The target is an acyltransferase from Pseudomonadota bacteria. The site considered here combines a proline-rich loop near its N-terminus, a largely hydrophobic helical surface, and an adjoining loop and strand.

Target sequence: MKFNDTAPVLPPAGGPPPWLARLADDATMEATVLRRPVEGKDNIVGLLKLAIPLYEFQHFTYRDDFGDNFFMESYRSQIRGVPIECSVLVHMNAAGQADSLLINHRPLDAALLFSRLMAQQAADRYGQDLFLGEQPSATK

The binder is a nanobody of 116 residues, with this starting sequence: QLQLVESGGGLVQAGGSMRLSCAASGTVKIDEMGWHRQAPGKQRELVAKIVDGEPTYDDSVKGRFTISRDNTKNTVYLQMNSLKVEDTAVYYCAAISLERLIGFYWGQGTQVTVSS

The predicted pose of the binder on its target:
């Protein structure tokens, strides 16, 4: 398989995704691990600042533009020794700013770990219910 | 912007030592620095990182490698002792910034080859 989990790492980029410097002020973010949409550039950046240090690395495996104003990227990482993967879909508005983000982590057990860790870190600013902190006890 | 430049790689005999350096240039505040490596046919893996002066090491290098950072020069070092053939890889400097353009920054890598 050559997609996401076994895909080759793209050549080393010098830094973060370019769209991150171009967030619209009214951007929205939806994600597998978010229980509701997050609105506003400052709120999105605040969550990313909490998330990035959890990653042991971030290795991009896919980037492409498609359609009229869409961009997709995928990356591999690891959190507390657990491999995790992510796909990010970005819509660009007419001004060339990112105004809609869809962020999907996998596999499920890694996403649940990430959600638990983010719930702990995000509580003070974003409240207790933005992430699903603990797995439903029916299965554990 | 932030640029990272590695130096100090090369060929060394097993059991030998080598010191890698990575200089960061730019005005972006650096919150974490570290070293990763990628052996042929393998994925890139964390070797060591340093956050607020506190080092963390992969189990395979504990006791042999030492990471240190000079914050006045934005430079991180990796002292590698008791090198093994299994340490042969391209070594990459990494940094995390949480300030303006948040995320990971990577150097271009430096080859370390340990001969038996």
């Amino acid at each position: 398989m050559k997609f996401n989990d076994t895909a080759p790492v793209l050549p080393p980029a010098g830094g973060p995704p370019p769209w991150l410097a171009r967030l619209a002020d009214d951007a929205t973010m939806e994600a597998t691990v978010l229980r509701r949409p997050v609105e506003g550039k400052d709120n999105i950046v605040g969550l990313l600042k909490l998330a990035i240090p959890l990653y042991e690395f971030q290795h991009f495996t896919y980037r492409d533009d498609f359609g009229d104003n869409f961009f997709m990227e995928s990356y591999r990482s690891q959190i507390r020794g657990v491999p995790i993967e992510c796909s990010v879909l970005v819509h660009m508005n007419a001004a060339g700013q990112a105004d809609s983000l869809l962020i999907n982590h996998r596999p499920l057990d890694a996403a649940l770990l990430f959600s638990r860790l983010m719930a702990q870190q995000a509580a003070d600013r974003y409240g207790q219910d933005l992430f699903l902190g603990e797995q439903p006890s029916a299965t554990k | 912007q932030l640029q990272l430049v590695e130096s100090g790689g090369g060929l060394v005999q097993a059991g030998g030592s080598m010191r890698l350096s990575c200089a960061a240039s730019g005005t972006v505040k650096i919150d974490e620095m570290g070293w990763h490596r990628q052996a042929p046919g393998k994925q890139r893996e964390l070797v060591a990182k340093i956050v607020d002066g506190e080092p963390t090491y992969d189990d395979s290098v504990k006791g042999r490698f030492t990471i240190s950072r000079d914050n006045t020069k934005n430079t991180v070092y990796l002292q590698m002792n008791s090198l093994k053939v299994e340490d042969t890889a391209v070594y990459y400097c990494a940094a995390i910034s949480l300030e303006r353009l948040i995320g990971f920054y990577w150097g271009q890598g430096t080859q370390v080859t340990v001969s038996s």

Residues are numbered sequentially along each chain, not by an antibody scheme. All structures and binding effects described here are computed, not measured in a laboratory.

In the starting model, the binder's third complementarity-determining loop (CDR3) lies across target residues Gly15, Pro16, Leu20 and Ala21 and the stretch from Leu48 to Gln58. The binder's framework meets target Pro12, Phe57, His59 and Arg76. Each mutant is made from, and compared with, the baseline, meaning the best design so far.

## Mutant 1: p.Glu32Tyr and p.Leu101Gly

The pair p.Glu32Tyr, in CDR1, and p.Leu101Gly, in CDR3, comes out behind in the prediction. In the baseline, Glu32 only grazes target Pro53, whereas Leu101 rests against target Pro16, Leu20 and Ala21. Glycine removes that hydrophobic side chain, a plausible cost, but the mutant cannot be placed reliably on the target and neither substitution is tested alone.

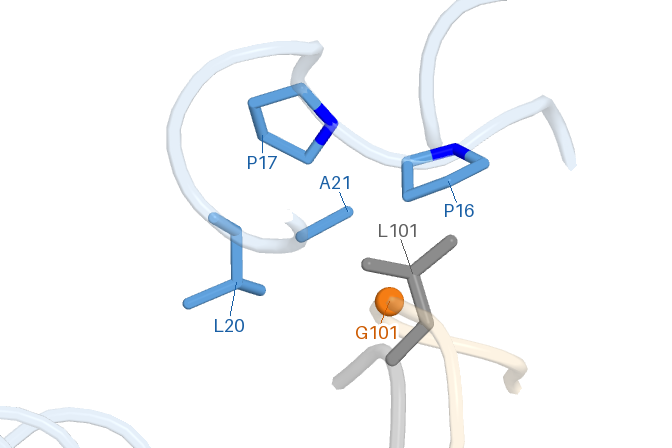
Binder p.Leu101Gly, with the old side chain in gray, the new residue in orange and target Pro16, Pro17, Leu20 and Ala21 in blue. Here and below, any dashes link polar atoms that lie close in one sampled model; the text goes by what most predictions agree on, which may be fewer bonds.

## Mutant 2: p.Val51Ile

The CDR2 substitution p.Val51Ile leaves predicted binding about the same. Neither side chain makes lasting contact with the target, which may explain why an extra carbon matters so little. The baseline is unchanged.

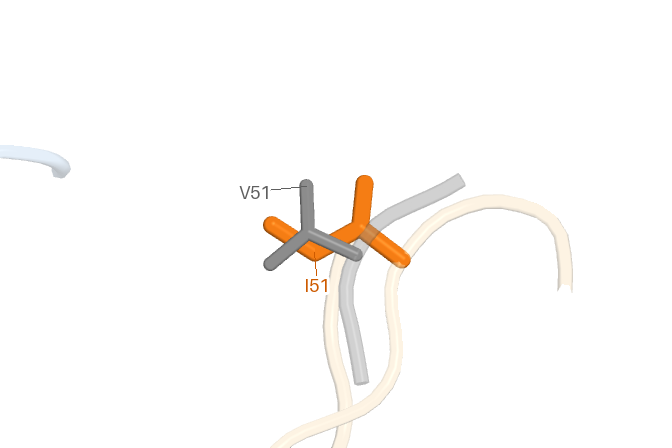
Binder p.Val51Ile, with no target residue near enough to draw.

## Mutant 3: p.Val51Ile and p.Ile102Pro

Combining p.Val51Ile with p.Ile102Pro in CDR3 is predicted to strengthen binding. Ile102 lies against target Leu48 and Lys49; proline keeps both and adds target Leu20, although binder His36 loses its contact with target Phe57. Since p.Val51Ile alone is neutral, proline is the likelier contributor, perhaps because its compact ring fits the helical surface while restraining the loop. Both substitutions enter the baseline.

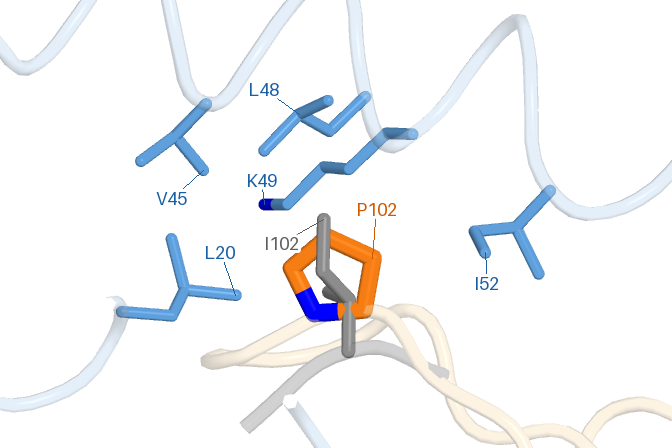
Binder p.Ile102Pro among target Leu20, Val45, Leu48, Lys49 and Ile52.

## Mutant 4: p.Leu101Phe

With p.Leu101Phe in CDR3, the mutant is about level with the baseline by the score. Phenylalanine meets the same target residues as leucine, namely Pro16, Leu20 and Ala21. An aromatic ring by itself appears to add little, and leucine stays.

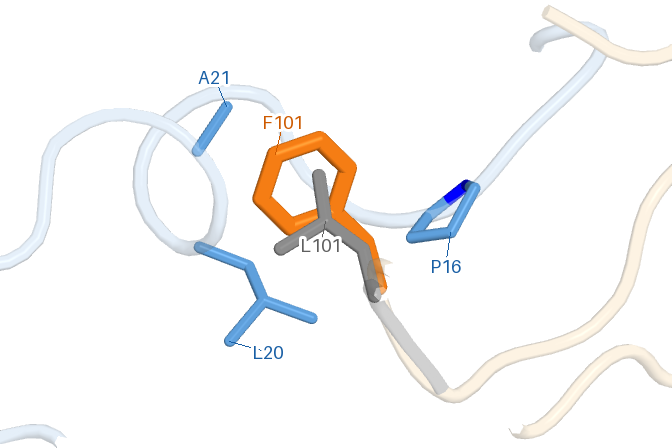
Binder p.Leu101Phe beside target Pro16, Leu20 and Ala21.

## Mutant 5: p.Leu101Tyr

At the same position, p.Leu101Tyr is superior by the score and is carried forward. Tyrosine retains target Leu20 and Ala21 but gives up Pro16, so added contacts do not explain the gain. Comparison with phenylalanine points to the hydroxyl group, which might suit a partly solvated edge, though no hydrogen bond from it to the target is seen.

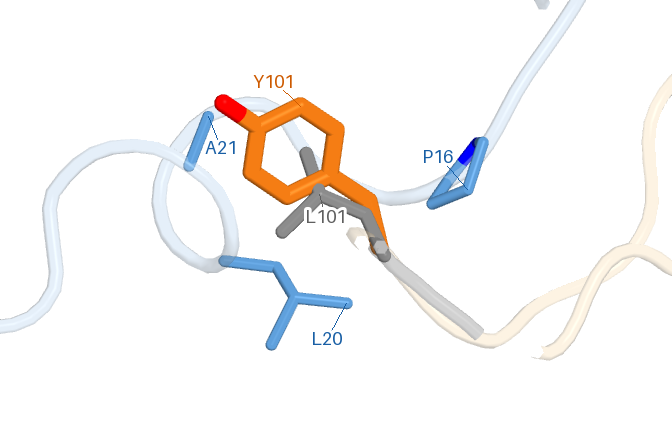
Binder p.Leu101Tyr beside target Pro16, Leu20 and Ala21.

## Mutant 6: p.Glu99Asp

The CDR3 substitution p.Glu99Asp comes out ahead in the prediction and joins the baseline. Glu99 makes a backbone hydrogen bond to target Lys49, whereas aspartate, with the same charge on a shorter side chain, only brushes that lysine. These contacts do not account for the improvement.

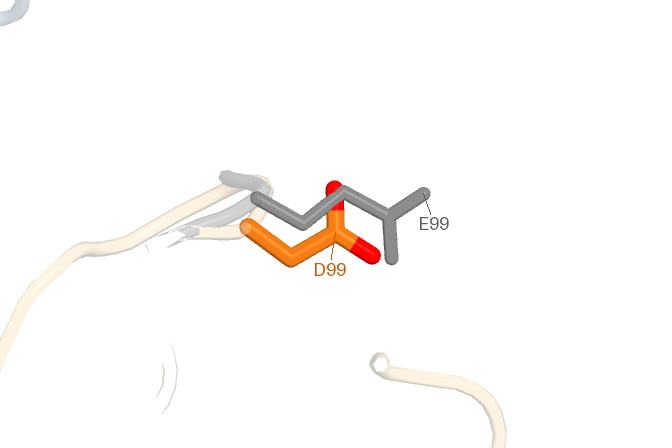
Binder p.Glu99Asp, with no target residue within drawing range.

## Mutant 7: p.Phe104Gln

Further along CDR3, p.Phe104Gln is predicted to weaken binding. The phenyl ring nestles against target Ile52, Tyr55, Phe57 and Gln58, while glutamine merely skims target Gly15, Pro16 and Gln58. A polar amide is probably a poor match for this largely hydrophobic patch, and a new contact between binder Pro102 and target Ile52 does not compensate.

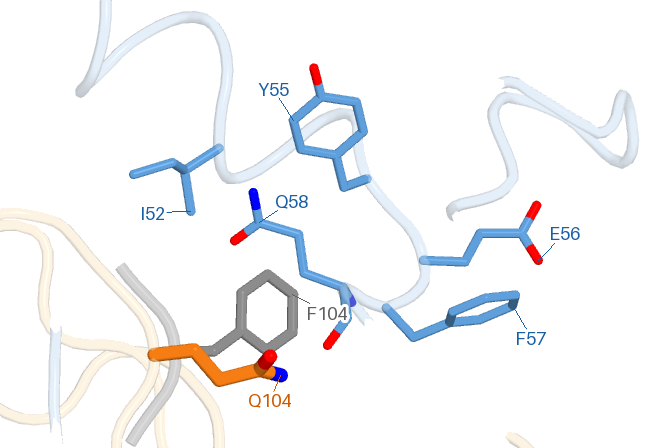
Binder p.Phe104Gln with target Ile52, Tyr55, Glu56, Phe57 and Gln58.

## Mutant 8: p.Leu98Tyr

The mutant carrying p.Leu98Tyr in CDR3 is far inferior by the score. Leucine covers Ile52 and Pro53 on the target helix, but tyrosine keeps only Pro53. Binder Gln43, in the framework, also loses its contacts with target Pro8 and Val9, suggesting that the bulkier ring disturbs how the whole nanobody sits.

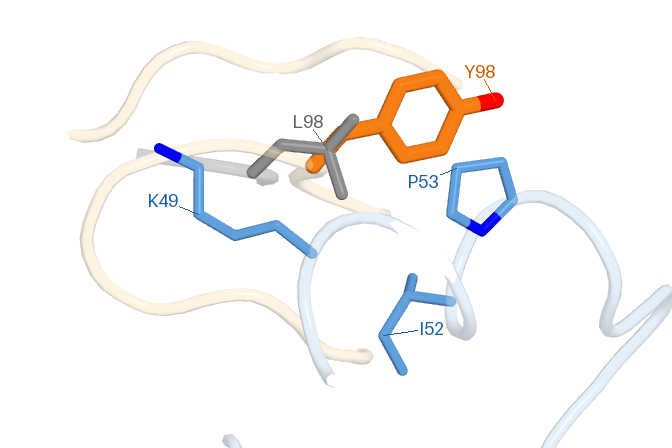
Binder p.Leu98Tyr near target Lys49, Ile52 and Pro53.

## Mutant 9: p.Ile96Trp and p.Pro102Ile

Together, the CDR3 substitutions p.Ile96Trp and p.Pro102Ile come out far behind in the prediction. In the baseline, Ile96 touches target Ile52, and Pro102 sits among target Leu20, Val45, Leu48 and Lys49. No dependable bound arrangement emerges for the mutant. Crowding by tryptophan and loss of proline's restraint are both possible causes, and they cannot be separated here.

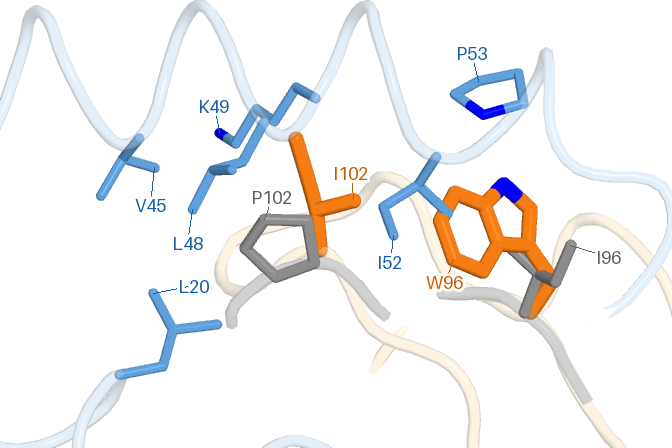
Binder p.Ile96Trp and p.Pro102Ile laid onto the baseline pose, with target Leu20, Val45, Leu48, Lys49, Ile52 and Pro53.

## Mutant 10: p.Phe104Leu

The substitution p.Phe104Leu is predicted to weaken binding greatly. Leucine keeps target Gln58 and forms a main-chain hydrogen bond with target Gly15, but leaves Ile52, Tyr55 and Phe57. Other contacts rearrange, and binder Arg44 and Trp106 lose hydrogen bonds to target Leu10 and Gly14, respectively. Hydrophobicity alone seems insufficient without the reach and flat face of the ring.

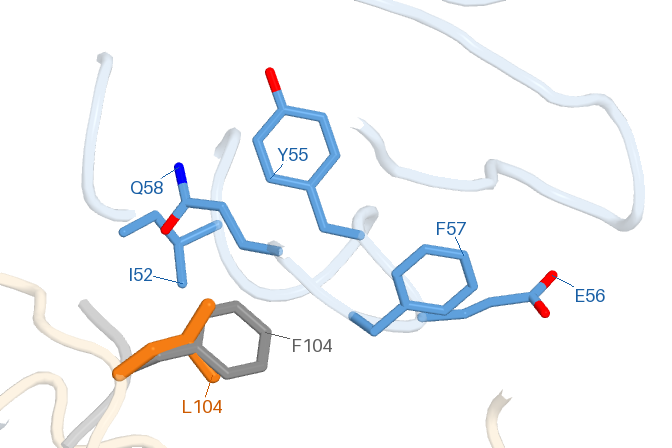
Binder p.Phe104Leu with target Ile52, Tyr55, Glu56, Phe57 and Gln58.

## Mutant 11: p.Gly103Ile and p.Phe104Tyr

The adjacent CDR3 substitutions p.Gly103Ile and p.Phe104Tyr give a design far inferior by the score. Baseline Gly103 lightly touches target Pro16 and Ile52, next to the patch occupied by binder Phe104. A branched side chain may crowd this spot, or the tyrosine hydroxyl may be costly to bury. The modelled complex is too uncertain to interpret, and neither change can be singled out.

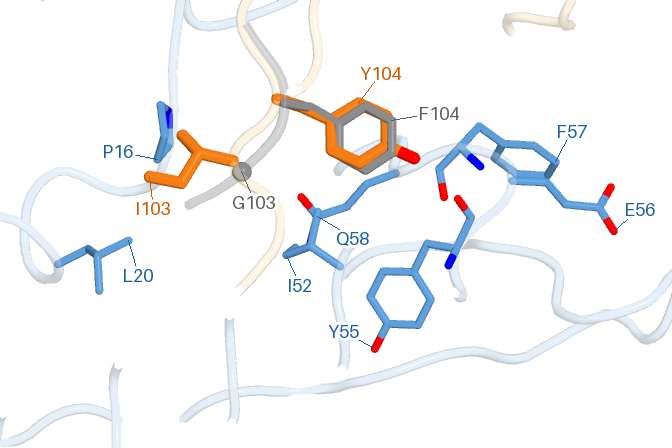
Binder p.Gly103Ile and p.Phe104Tyr laid onto the baseline pose, with target residues including Pro16, Ile52, Tyr55 and Phe57.

## Mutant 12: p.Phe104Ser

With p.Phe104Ser, the design falls far behind in the prediction. Serine replaces the ring's packing with glancing contacts to target Gly15 and Gln58, and binder Gln43 lets go of target Ala7, Pro8 and Val9. Binder Pro102 again picks up target Ile52, but, as with glutamine and leucine, this apparently cannot make up for the missing ring.

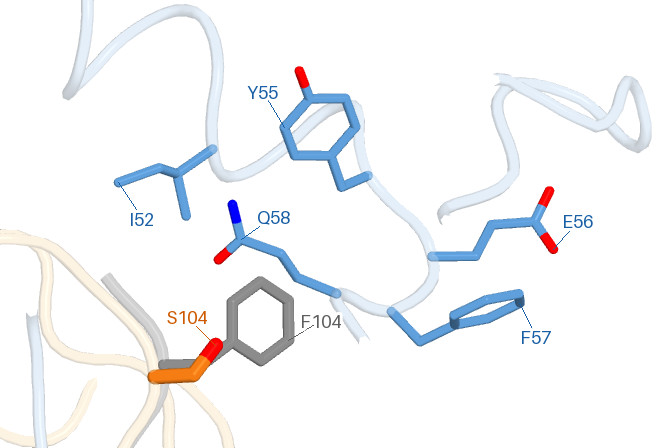
Binder p.Phe104Ser with target Ile52, Tyr55, Glu56, Phe57 and Gln58.

## Mutant 13: p.Arg100Tyr

The CDR3 substitution p.Arg100Tyr is inferior by the score. Arginine has only marginal contact with target Val45, and tyrosine has no persistent partner. Binder His36 loses a hydrogen bond to target His59, and binder Gln43 its packing against target Pro8 and Val9. The effect may therefore be indirect, through charge or loop shape.

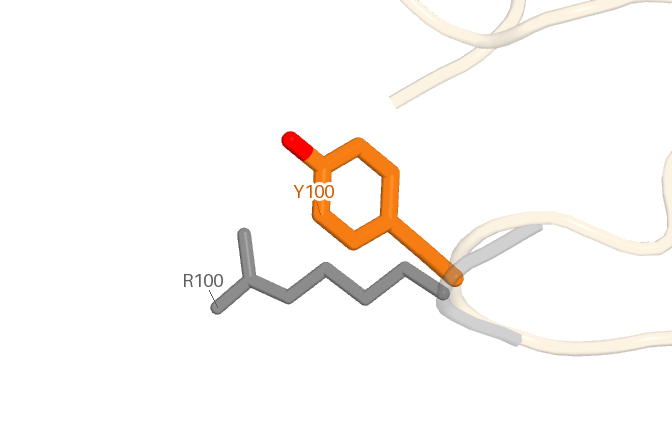
Binder p.Arg100Tyr, with no target residue close enough to show.

## Mutant 14: p.Gly103Trp

Introducing p.Gly103Trp is predicted to weaken binding sharply. Where glycine makes little contact, tryptophan reaches target Gly15, Pro16, Pro17 and Phe60. Meanwhile, the framework loses interactions with target Ala7, Pro8 and His59. The large indole seems to gain local packing at the expense of the wider fit.

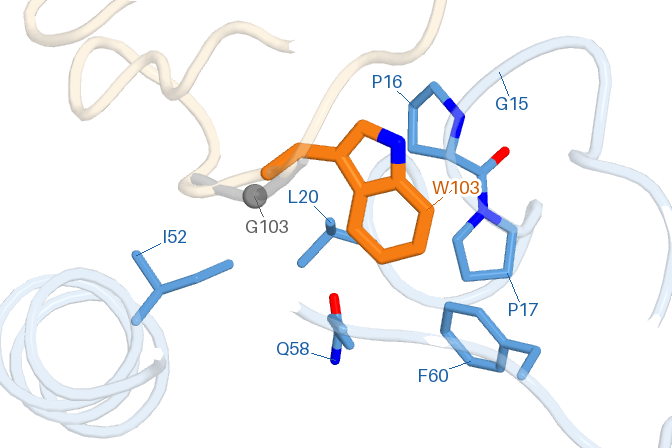
Binder p.Gly103Trp among target residues including Gly15, Pro16, Pro17, Ile52 and Phe60.

## Mutant 15: p.Tyr105Val

At the end of CDR3, p.Tyr105Val comes out far behind in the prediction. Tyrosine lies over target Gly15 and Pro16, whereas valine just reaches target Gly14. Framework links to target Ala7, Pro8 and His59 are lost, although binder Gln43 gains a hydrogen bond to target Asp5 and binder Tyr101 meets target Pro16. Aromatic faces stack well on proline and exposed peptide backbone, which a short, branched side chain probably cannot imitate.

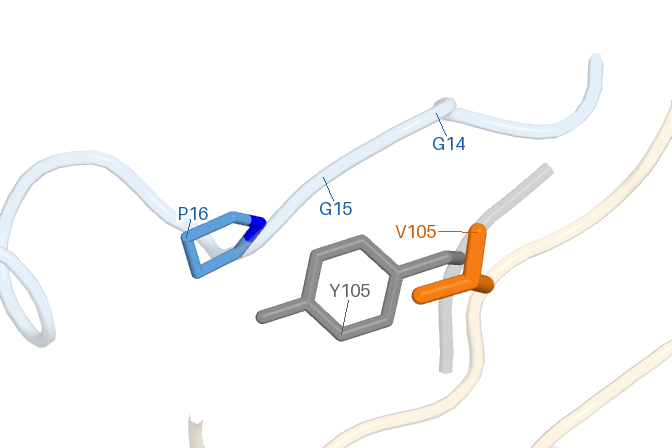
Binder p.Tyr105Val beside target Gly14, Gly15 and Pro16.

## Mutant 16: p.Asp99Ser

The substitution p.Asp99Ser is far inferior by the score. Aspartate scarcely contacts target Lys49, yet with serine the model finds no convincing placement for the binder. Both acidic residues fare better here than serine, so attraction to the lysine or a role for the charge in shaping CDR3 is plausible, though unproven.

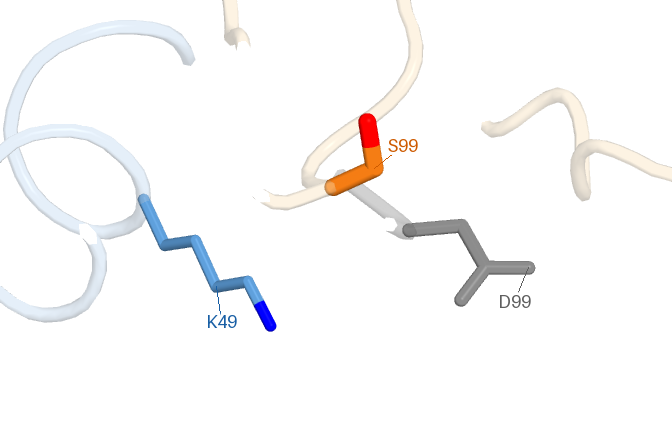
Binder p.Asp99Ser laid onto the baseline pose, near target Lys49.

## Mutant 17: p.Pro102Leu

In CDR3, p.Pro102Leu is predicted to weaken binding by a wide margin. Leucine keeps target Leu20, Leu48 and Lys49 and exchanges Val45 for Ile52, while framework interactions with target Pro8, Val9 and His59 disappear. With local packing so similar, proline's advantage over leucine, as over isoleucine, probably lies in its shape and constrained backbone.

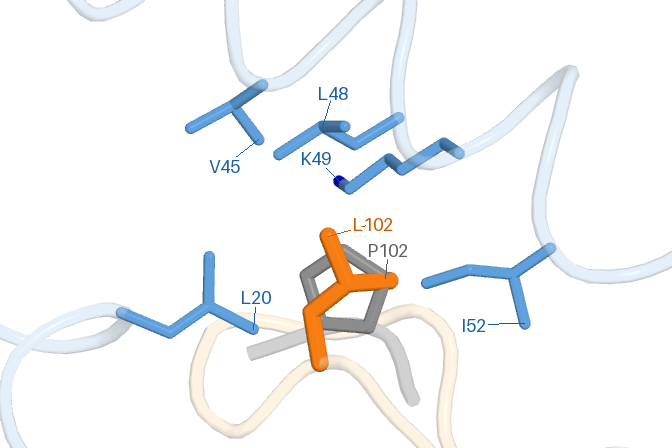
Binder p.Pro102Leu among target Leu20, Val45, Leu48, Lys49 and Ile52.

## The resulting design

The best design of the series is mutant 6, which carries p.Val51Ile, p.Glu99Asp, p.Leu101Tyr and p.Ile102Pro. It comes out far ahead of the start in the prediction, and its interface is modelled with moderate confidence.

Its sequence is: QLQLVESGGGLVQAGGSMRLSCAASGTVKIDEMGWHRQAPGKQRELVAKIIDGEPTYDDSVKGRFTISRDNTKNTVYLQMNSLKVEDTAVYYCAAISLDRYPGFYWGQGTQVTVSS

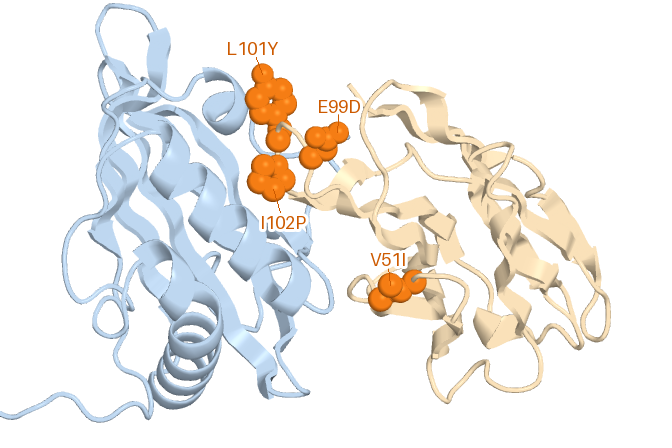
The whole final complex, with the target in pale blue, the binder in pale orange and side chains that differ from the start as orange spheres.

Against this target, the predictions favor a closely fitted, largely hydrophobic CDR3. Binder Ile96 and Leu98 supply aliphatic packing around target Ile52, and binder Pro102 fits between target Leu20 and Leu48. Binder Phe104 presents a phenyl ring to target Ile52, Tyr55 and Phe57, while binder Tyr105 lays its ring over target Gly15 and Pro16. Among the residues tried elsewhere in CDR3, the preferences are aspartate at 99, arginine at 100, tyrosine at 101 and glycine at 103. Binder position 51 appears indifferent between valine and isoleucine.

The framework completes the modelled interface. Binder Gln43, Arg44, Tyr92 and Trp106 hold the target loop from Ala7 to Gly14, and binder His36 hydrogen-bonds to target His59, although none of these positions is varied here.

The predictions disfavor added bulk at binder positions 98 and 103, removal of the ring at 104 or 105, loss of the charged residue at 99 or 100, and open-chain aliphatic replacements for Pro102. Many such substitutions also cost framework contacts, so the favored CDR3 is one that fills its own site while leaving the rest of the nanobody seated.